# Mutational analysis of a minibinder against a Burkholderia DUF469 protein

The target was a DUF469 domain-containing protein from Burkholderia, and the binder was a 71-residue miniprotein. All structures and effects on binding were computed, not measured.

Target sequence: MSQGHNRRQRKKLHIGEFQELAFNATAHYRNEMTDLERGELIDAFIDFVEANGLLTVASADEGIGAYVISGAPRGTTTDADRELVRGWLAARPELSDVKVSEFSDAWYPEA

Starting binder: PPRQFQAVVEAVADLLRSEDDYTVEVSEDGRRATLTFPSERRAITIPPGRRLDADFDPSDPDALLEVFEDQ

The predicted pose of the binder on its target:
Amino acid sequence: MSQGHNRRQRKKLHIGEFQELAFNATAHYRNEMTDLERGELIDAFIDFVEANGLLTVASADEGIGAYVISGAPRGTTTDADRELVRGWLAARPELSDVKVSEFSDAWYPEA
Amino acid sequence: PPRQFQAVVEAVADLLRSEDDYTVEVSEDGRRATLTFPSERRAITIPPGRRLDADFDPSDPDALLEVFEDQ
């Protein structure tokens, strides 16, 4: 009642039912990659992420590393999103050691 | 508190400030920026409903950060 957050406060603060979840995904190259191959890989990854309503910042140096959030207004990532990303990475023949993290909070990342 | 996605973008902007030899490419639809540093390539998706302007200077890290700043 007076000691908690009401629904409007929870929505504004991104807590409770309005928590926004994010995750990381990583994979290693099986073999050395040219600059062109790395560029094509990261472009394809970004295309896939965007096509599924997600946003990312990704790197492609010694492998793929990505931080992924939902692109939907007031949205959050789900286990289905984690599995979509895992599946895409695992299907790439040039990648190995695919890992997709547990969820983290996109607004309150501290331990 | 700022959204963690913005903090990750700020780390990219710090690379832009510290490196002399990089390129930035903006996709034709303005929905992606790809940054190539000597050691790595990074790509950032632009939030839905935003587009990078035709005037956008991809070599200006402050311009990139403004796309992602909390309002």

The site centred on a target strand, L55–A60, which paired with binder strand 3 through backbone hydrogen bonds. On one side, a target helix presented I42 and I46 among the acidic D35, D43, D47 and E50. On the other, target V57, Y67, I69 and the loop around A106 met binder helix 1. Each step mutated the current lead, initially the starting binder, and was compared with it.

## 1. P2Y

P2Y gave a large predicted loss. Binder P2, in the loop before helix 1, had only grazed target W107. The variant could not be placed reliably on the target, and the contacts did not explain the loss.

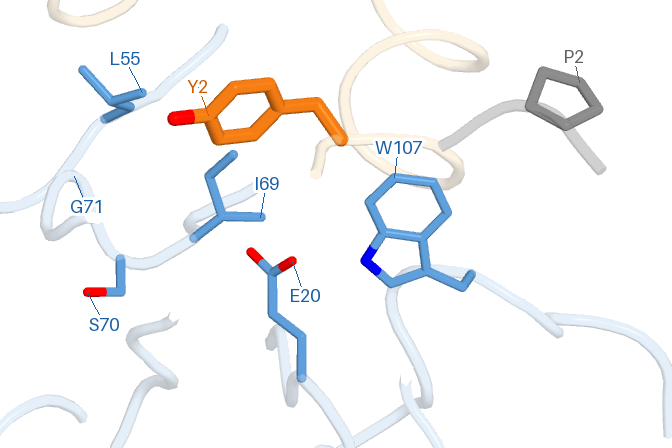
P2Y overlaid on the earlier pose, with the old side chain gray, the new one orange, and target residues including I69 and W107 blue. In every panel, a dashed line is a polar contact in that particular model; the text counts only contacts that most of the models share.

## 2. A43L

A43L was predicted to diminish binding. Binder A43, in strand 3, had fitted against target I42 and I46 while its backbone bonded to A58. The variant's placement was uncertain, but leucine may have been too bulky to fit beside the target helix.

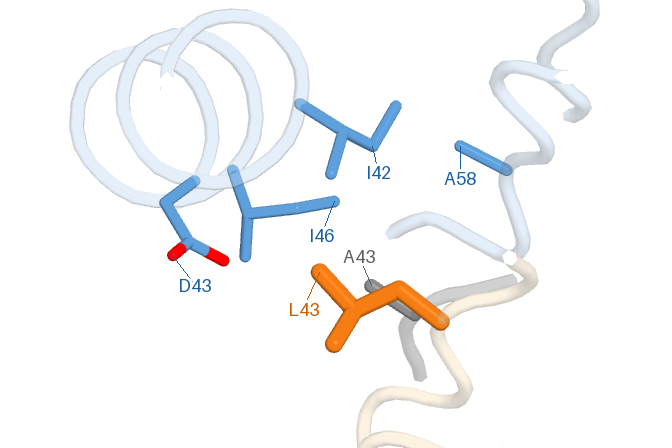
A43L with target I42, D43, I46 and A58.

## 3. P48V

For P48V, the predicted effect was strongly negative. Binder P48, in the loop after strand 3, had rested against target L55 and G71. No dependable complex emerged with valine, perhaps because the proline ring had held the loop in shape.

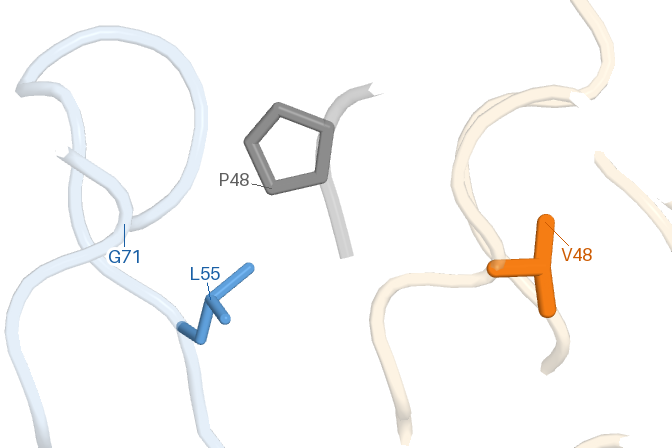
P48V overlaid on the earlier pose, with target L55 and G71.

## 4. V9A

V9A was predicted to be highly deleterious. Binder V9, in helix 1, had made only marginal contact with target V57, and the variant had no reliable docked structure. So faint a contact did not explain the result, although poorer packing within the binder was possible.

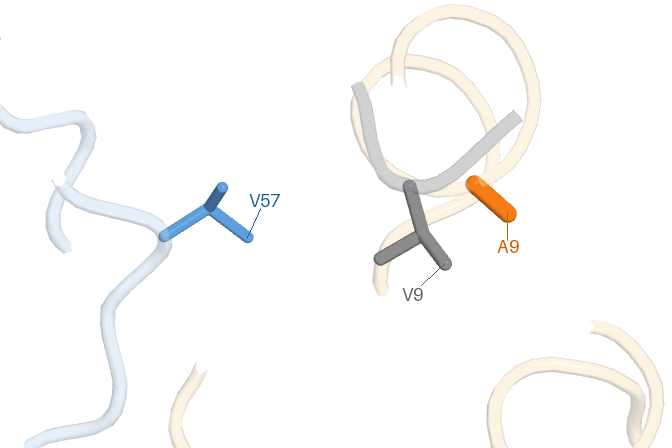
V9A overlaid on the earlier pose, with target V57.

## 5. E40D

The E40D variant was predicted to bind more weakly. Binder E40, in strand 3, had lain against the similarly charged target D61. Aspartate kept that charge on a shorter side chain, possibly less able to turn it away, but the complex was too uncertain to tell.

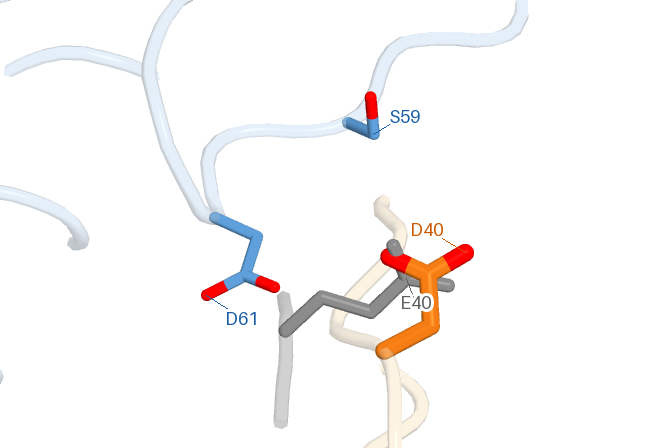
E40D with target S59 and D61.

## 6. Q4R/I44K

Q4R/I44K produced a large predicted loss. Binder Q4, in helix 1, had contacted target Y67, A106 and P109, while binder I44, in strand 3, had covered target V57. Placing a charge beside that valine was plausibly costly, but the variant could not be positioned with confidence, and this step did not separate the mutations.

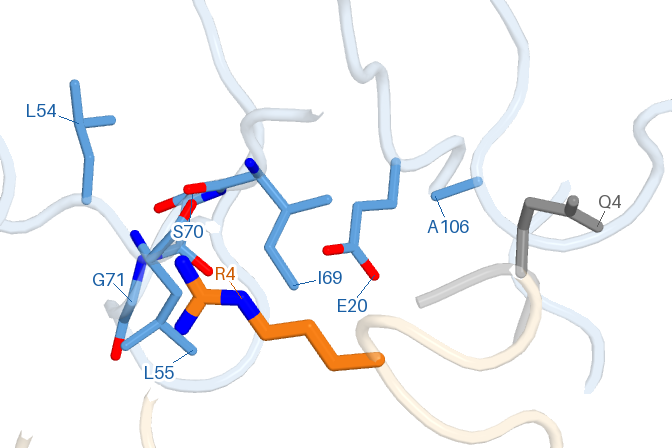
Q4R overlaid on the earlier pose, with target residues including E20, I69 and A106.

## 7. R41Q/A43Q

R41Q/A43Q was predicted to diminish binding sharply. Both strand 3 residues had touched target I42, and binder R41 had also met G39 and formed a backbone bond with A60. The new contacts were unresolved. Crowding at position 43 would agree with step 2, although R41Q may have contributed.

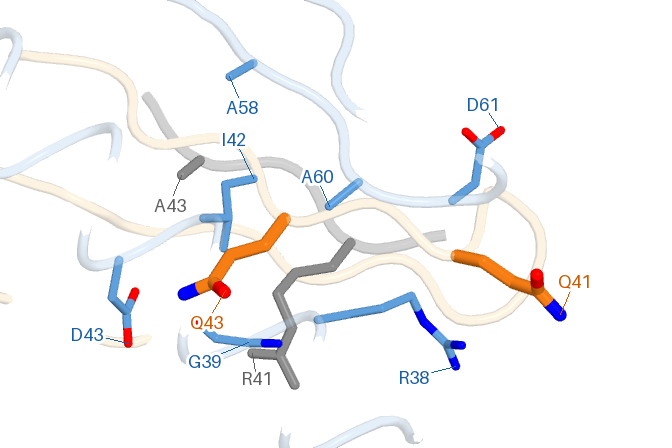
R41Q/A43Q overlaid on the earlier pose, with target residues including G39, I42, A58 and A60.

## 8. R31K/I44F

R31K/I44F had a negative predicted effect. Binder loop residue R31 had formed a salt bridge with target E50, and binder I44 had met target V57. The mutations preserved charge and hydrophobicity, respectively, suggesting that reach or shape mattered, but no trustworthy complex was available to check this.

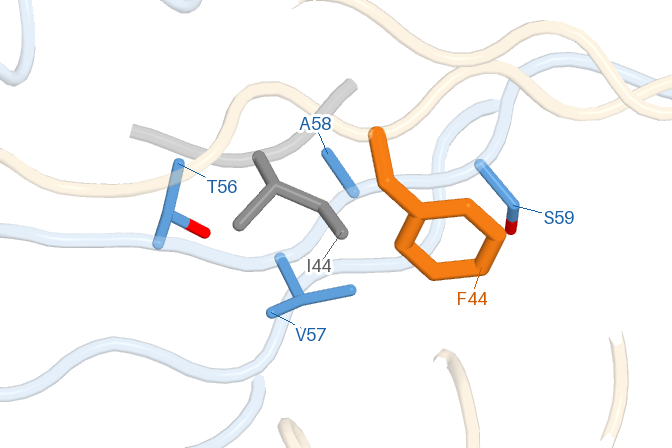
I44F overlaid on the earlier pose, with target T56, V57, A58 and S59.

## 9. R41I

R41I gave a large predicted gain, and the variant became the current lead. Binder I41 kept the backbone bond to target A60 and the contact with I42, while touching R38 in place of G39. A β-branched, nonpolar residue may have suited both the strand and the neighbouring helix surface, at least in this background.

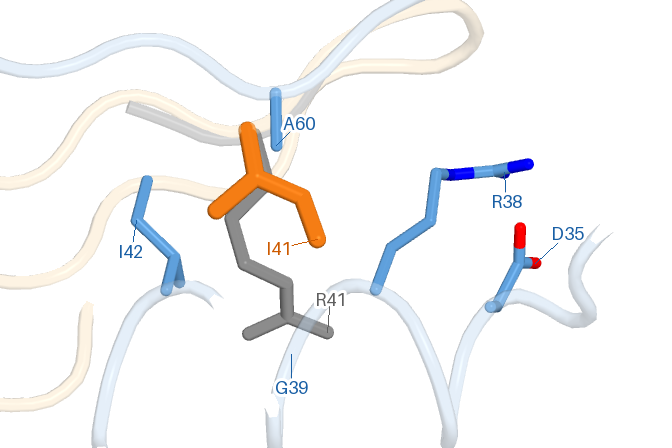
R41I with target D35, R38, G39, I42 and A60.

## 10. V8R

V8R was predicted to be beneficial and was carried forward. In helix 1, binder R8 lay against target V57 and Y67, as valine had. Elsewhere, binder Q4, T45 and P48 lost contact with target Y67, I46 and L55, respectively. These changes offered no clear reason for the gain.

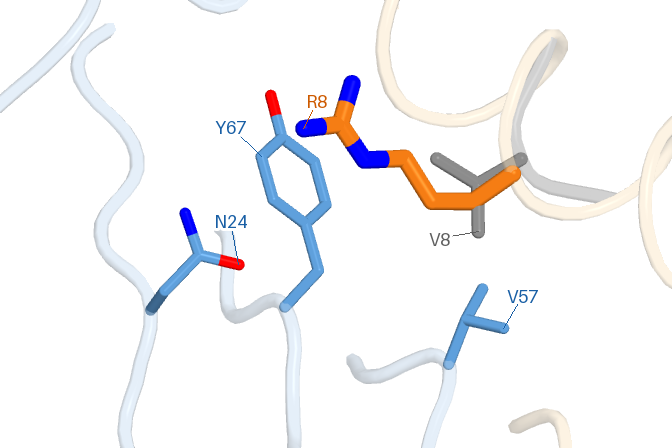
V8R with target N24, V57 and Y67.

## 11. Q4V/V9F/V12S

The Q4V/V9F/V12S variant was predicted to bind far more weakly. Binder V4 retained the backbone bond to target A106 but exchanged contacts with W107 and Y108 for Y67 and P109. Further along helix 1, F9 and S12 only brushed target V57, like the valines before them, and binder R42 lost contact with target S59. Disturbed packing of the helix was possible, but no single mutation could be blamed.

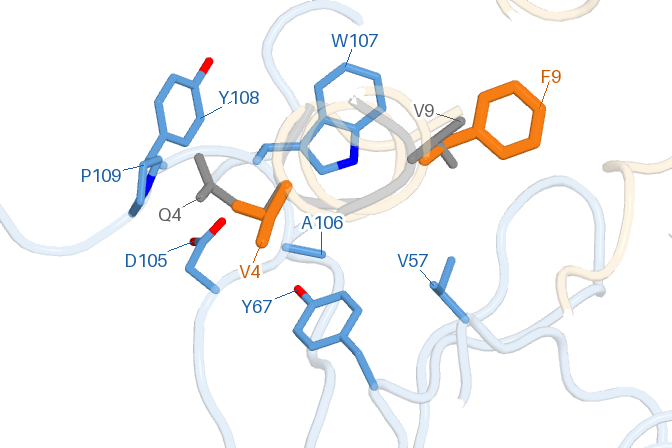
Q4V and V9F with target residues including V57, Y67, A106 and P109.

## 12. R32H/T45K

R32H/T45K was predicted to be strongly deleterious. Binder R32, in strand 2, had touched target I46 and formed salt bridges with D43, D47 and E50, whereas histidine only hydrogen-bonded to D43. Binder K45 still touched target E50 but lost threonine's contact with L55 and its hydrogen bonds to T56. Weaker charge pairing and a frayed strand 3 could each have contributed.

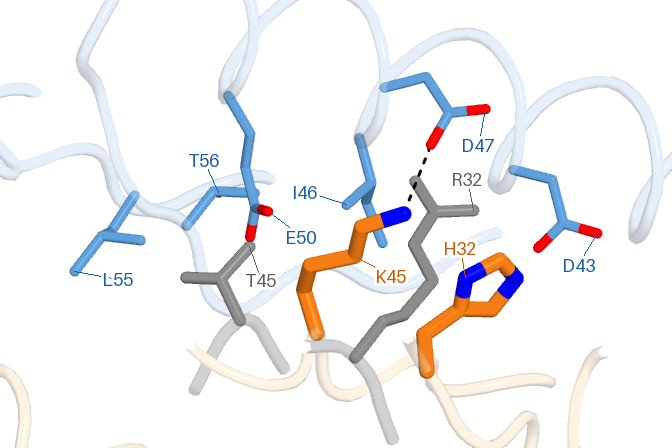
R32H/T45K with target D43, I46, D47, E50, L55 and T56.

## 13. I41R

The reversion I41R was predicted to be roughly neutral, and the current lead kept I41. Arginine preserved the backbone bond to target A60 and traded contacts with R38 and I42 for G39 and a salt bridge to D35. Binder T45 regained target I46, while binder R32 lost its bridge to D43. These exchanges may have balanced out, and the advantage of isoleucine in step 9 apparently depended on the background.

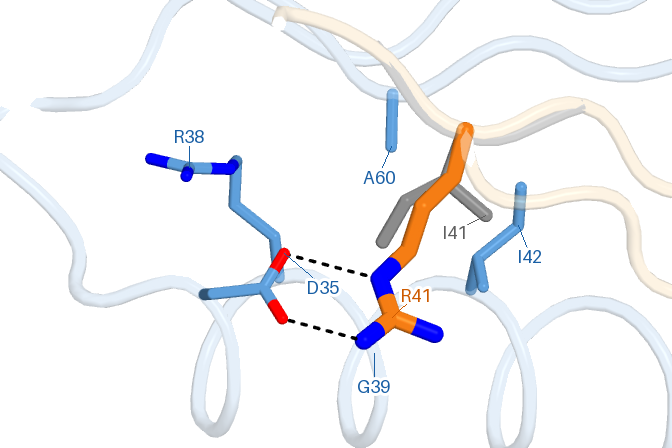
I41R with target D35, R38, G39, I42 and A60.

## 14. F5I/I44N

With F5I/I44N came a large predicted loss. Binder F5, in helix 1, had spanned target L55, T56, V57, Y67 and I69, but isoleucine no longer reached L55 or T56. Binder N44 scarcely met V57, and binder I41, R42 and A43 lost target I42, S59 and I46, respectively. Together, the mutations probably eroded the hydrophobic centre of the interface.

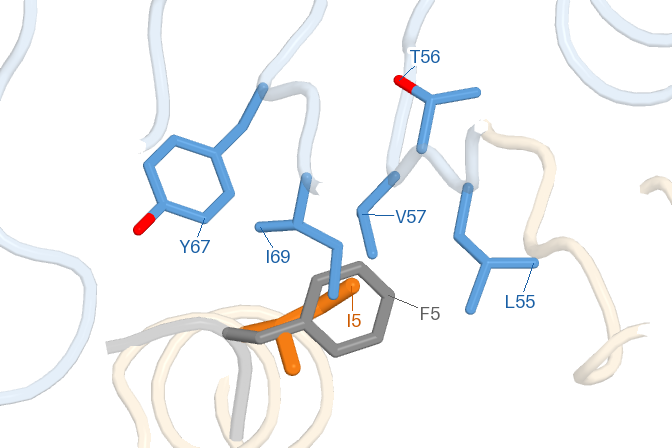
F5I with target L55, T56, V57, Y67 and I69.

## 15. I44K

I44K alone was predicted to diminish binding greatly. Lysine still lay against target V57, suggesting a penalty for putting charge on a nonpolar surface. Binder I41 and P47 lost target I42 and L55, respectively. A new hydrogen bond from binder T45 to target E50 and renewed contact between binder P48 and target L55 did not compensate.

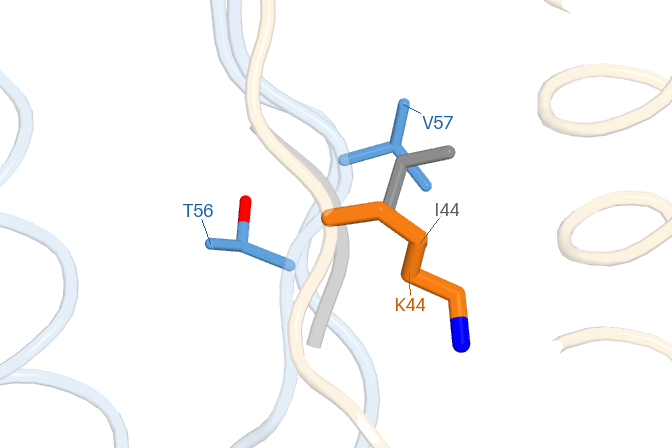
I44K with target T56 and V57.

## 16. R8A/S39D/R42V

R8A/S39D/R42V was predicted to boost binding, and all three mutations entered the current lead. Binder A8 kept target V57 but not Y67, and loop residue D39 remained peripheral, near target A60 and D61. In strand 3, V42 only skimmed the target, whereas arginine had leaned on S59. Binder E40, T45 and P48 gained target S59, I46 and L55, respectively, although binder R32 lost its bridge to D43. Smaller side chains may have let the binder settle differently, but individual contributions were not isolated.

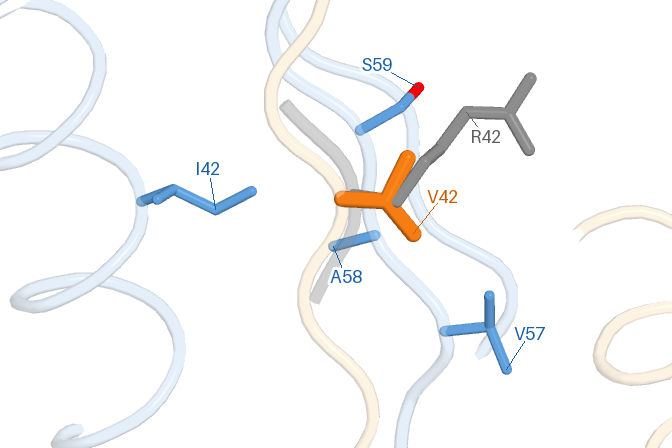
R42V with target I42, V57, A58 and S59.

## 17. E40R/T45S

The E40R/T45S variant was predicted to bind more tightly and became the current lead. Binder R40 lost contact with target S59 but stayed against D61, removing the like-charge pairing without forming a salt bridge. Binder S45 kept the contact with target L55 and the bonds to T56, gave up I46, and hydrogen-bonded to E50. Either reduced repulsion or the new bond could have accounted for the gain.

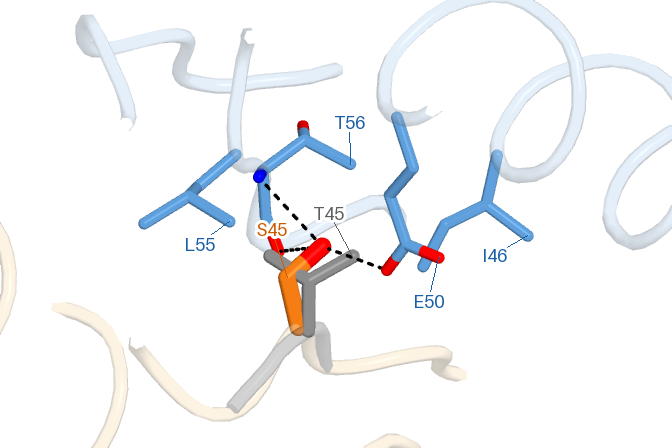
T45S with target I46, E50, L55 and T56.

## Overall best design and target preferences

The best design carried V8A/S39D/E40R/R41I/R42V/T45S. Its interface was modelled with confidence, and it was predicted to bind far more tightly than the starting binder.

Final binder: PPRQFQAAVEAVADLLRSEDDYTVEVSEDGRRATLTFPDRIVAISIPPGRRLDADFDPSDPDALLEVFEDQ

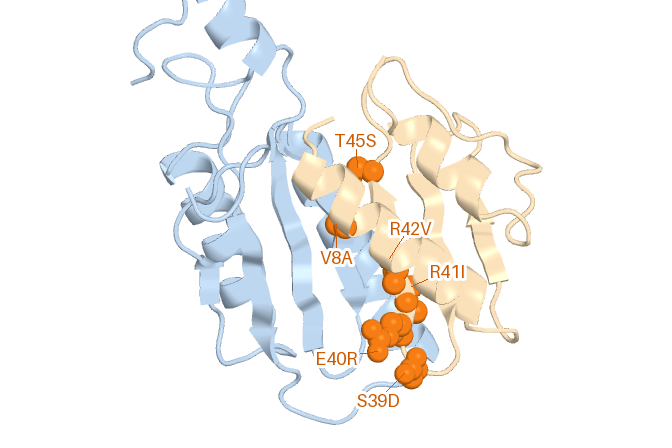
The final complex, with the target pale blue, the binder pale orange, and side chains that differ from the start as orange spheres.

The predictions favored a binder strand whose positions 41, 43 and 45 paired with the backbone of target A60, A58 and T56. Around it, they favored an aromatic binder F5 across the target's L55/V57/Y67/I69 patch, an aliphatic I44 against target V57, and a small A43 facing the target helix. Isoleucine suited binder position 41, although arginine matched it in one background.

At the acidic margins, the preferred binder had arginine at 32 near target D47 and E50, a small hydroxyl side chain at 45, and arginine rather than an acid at 40 beside target D61. These preferences, like those for F5 and for compact residues at 8 and 42, rested mainly on combined mutations. The predictions argued against a charged lysine at binder position 44, extra bulk at 43, and the tested replacements of P2, V9 and P48, whose modest contacts with the target understated their importance.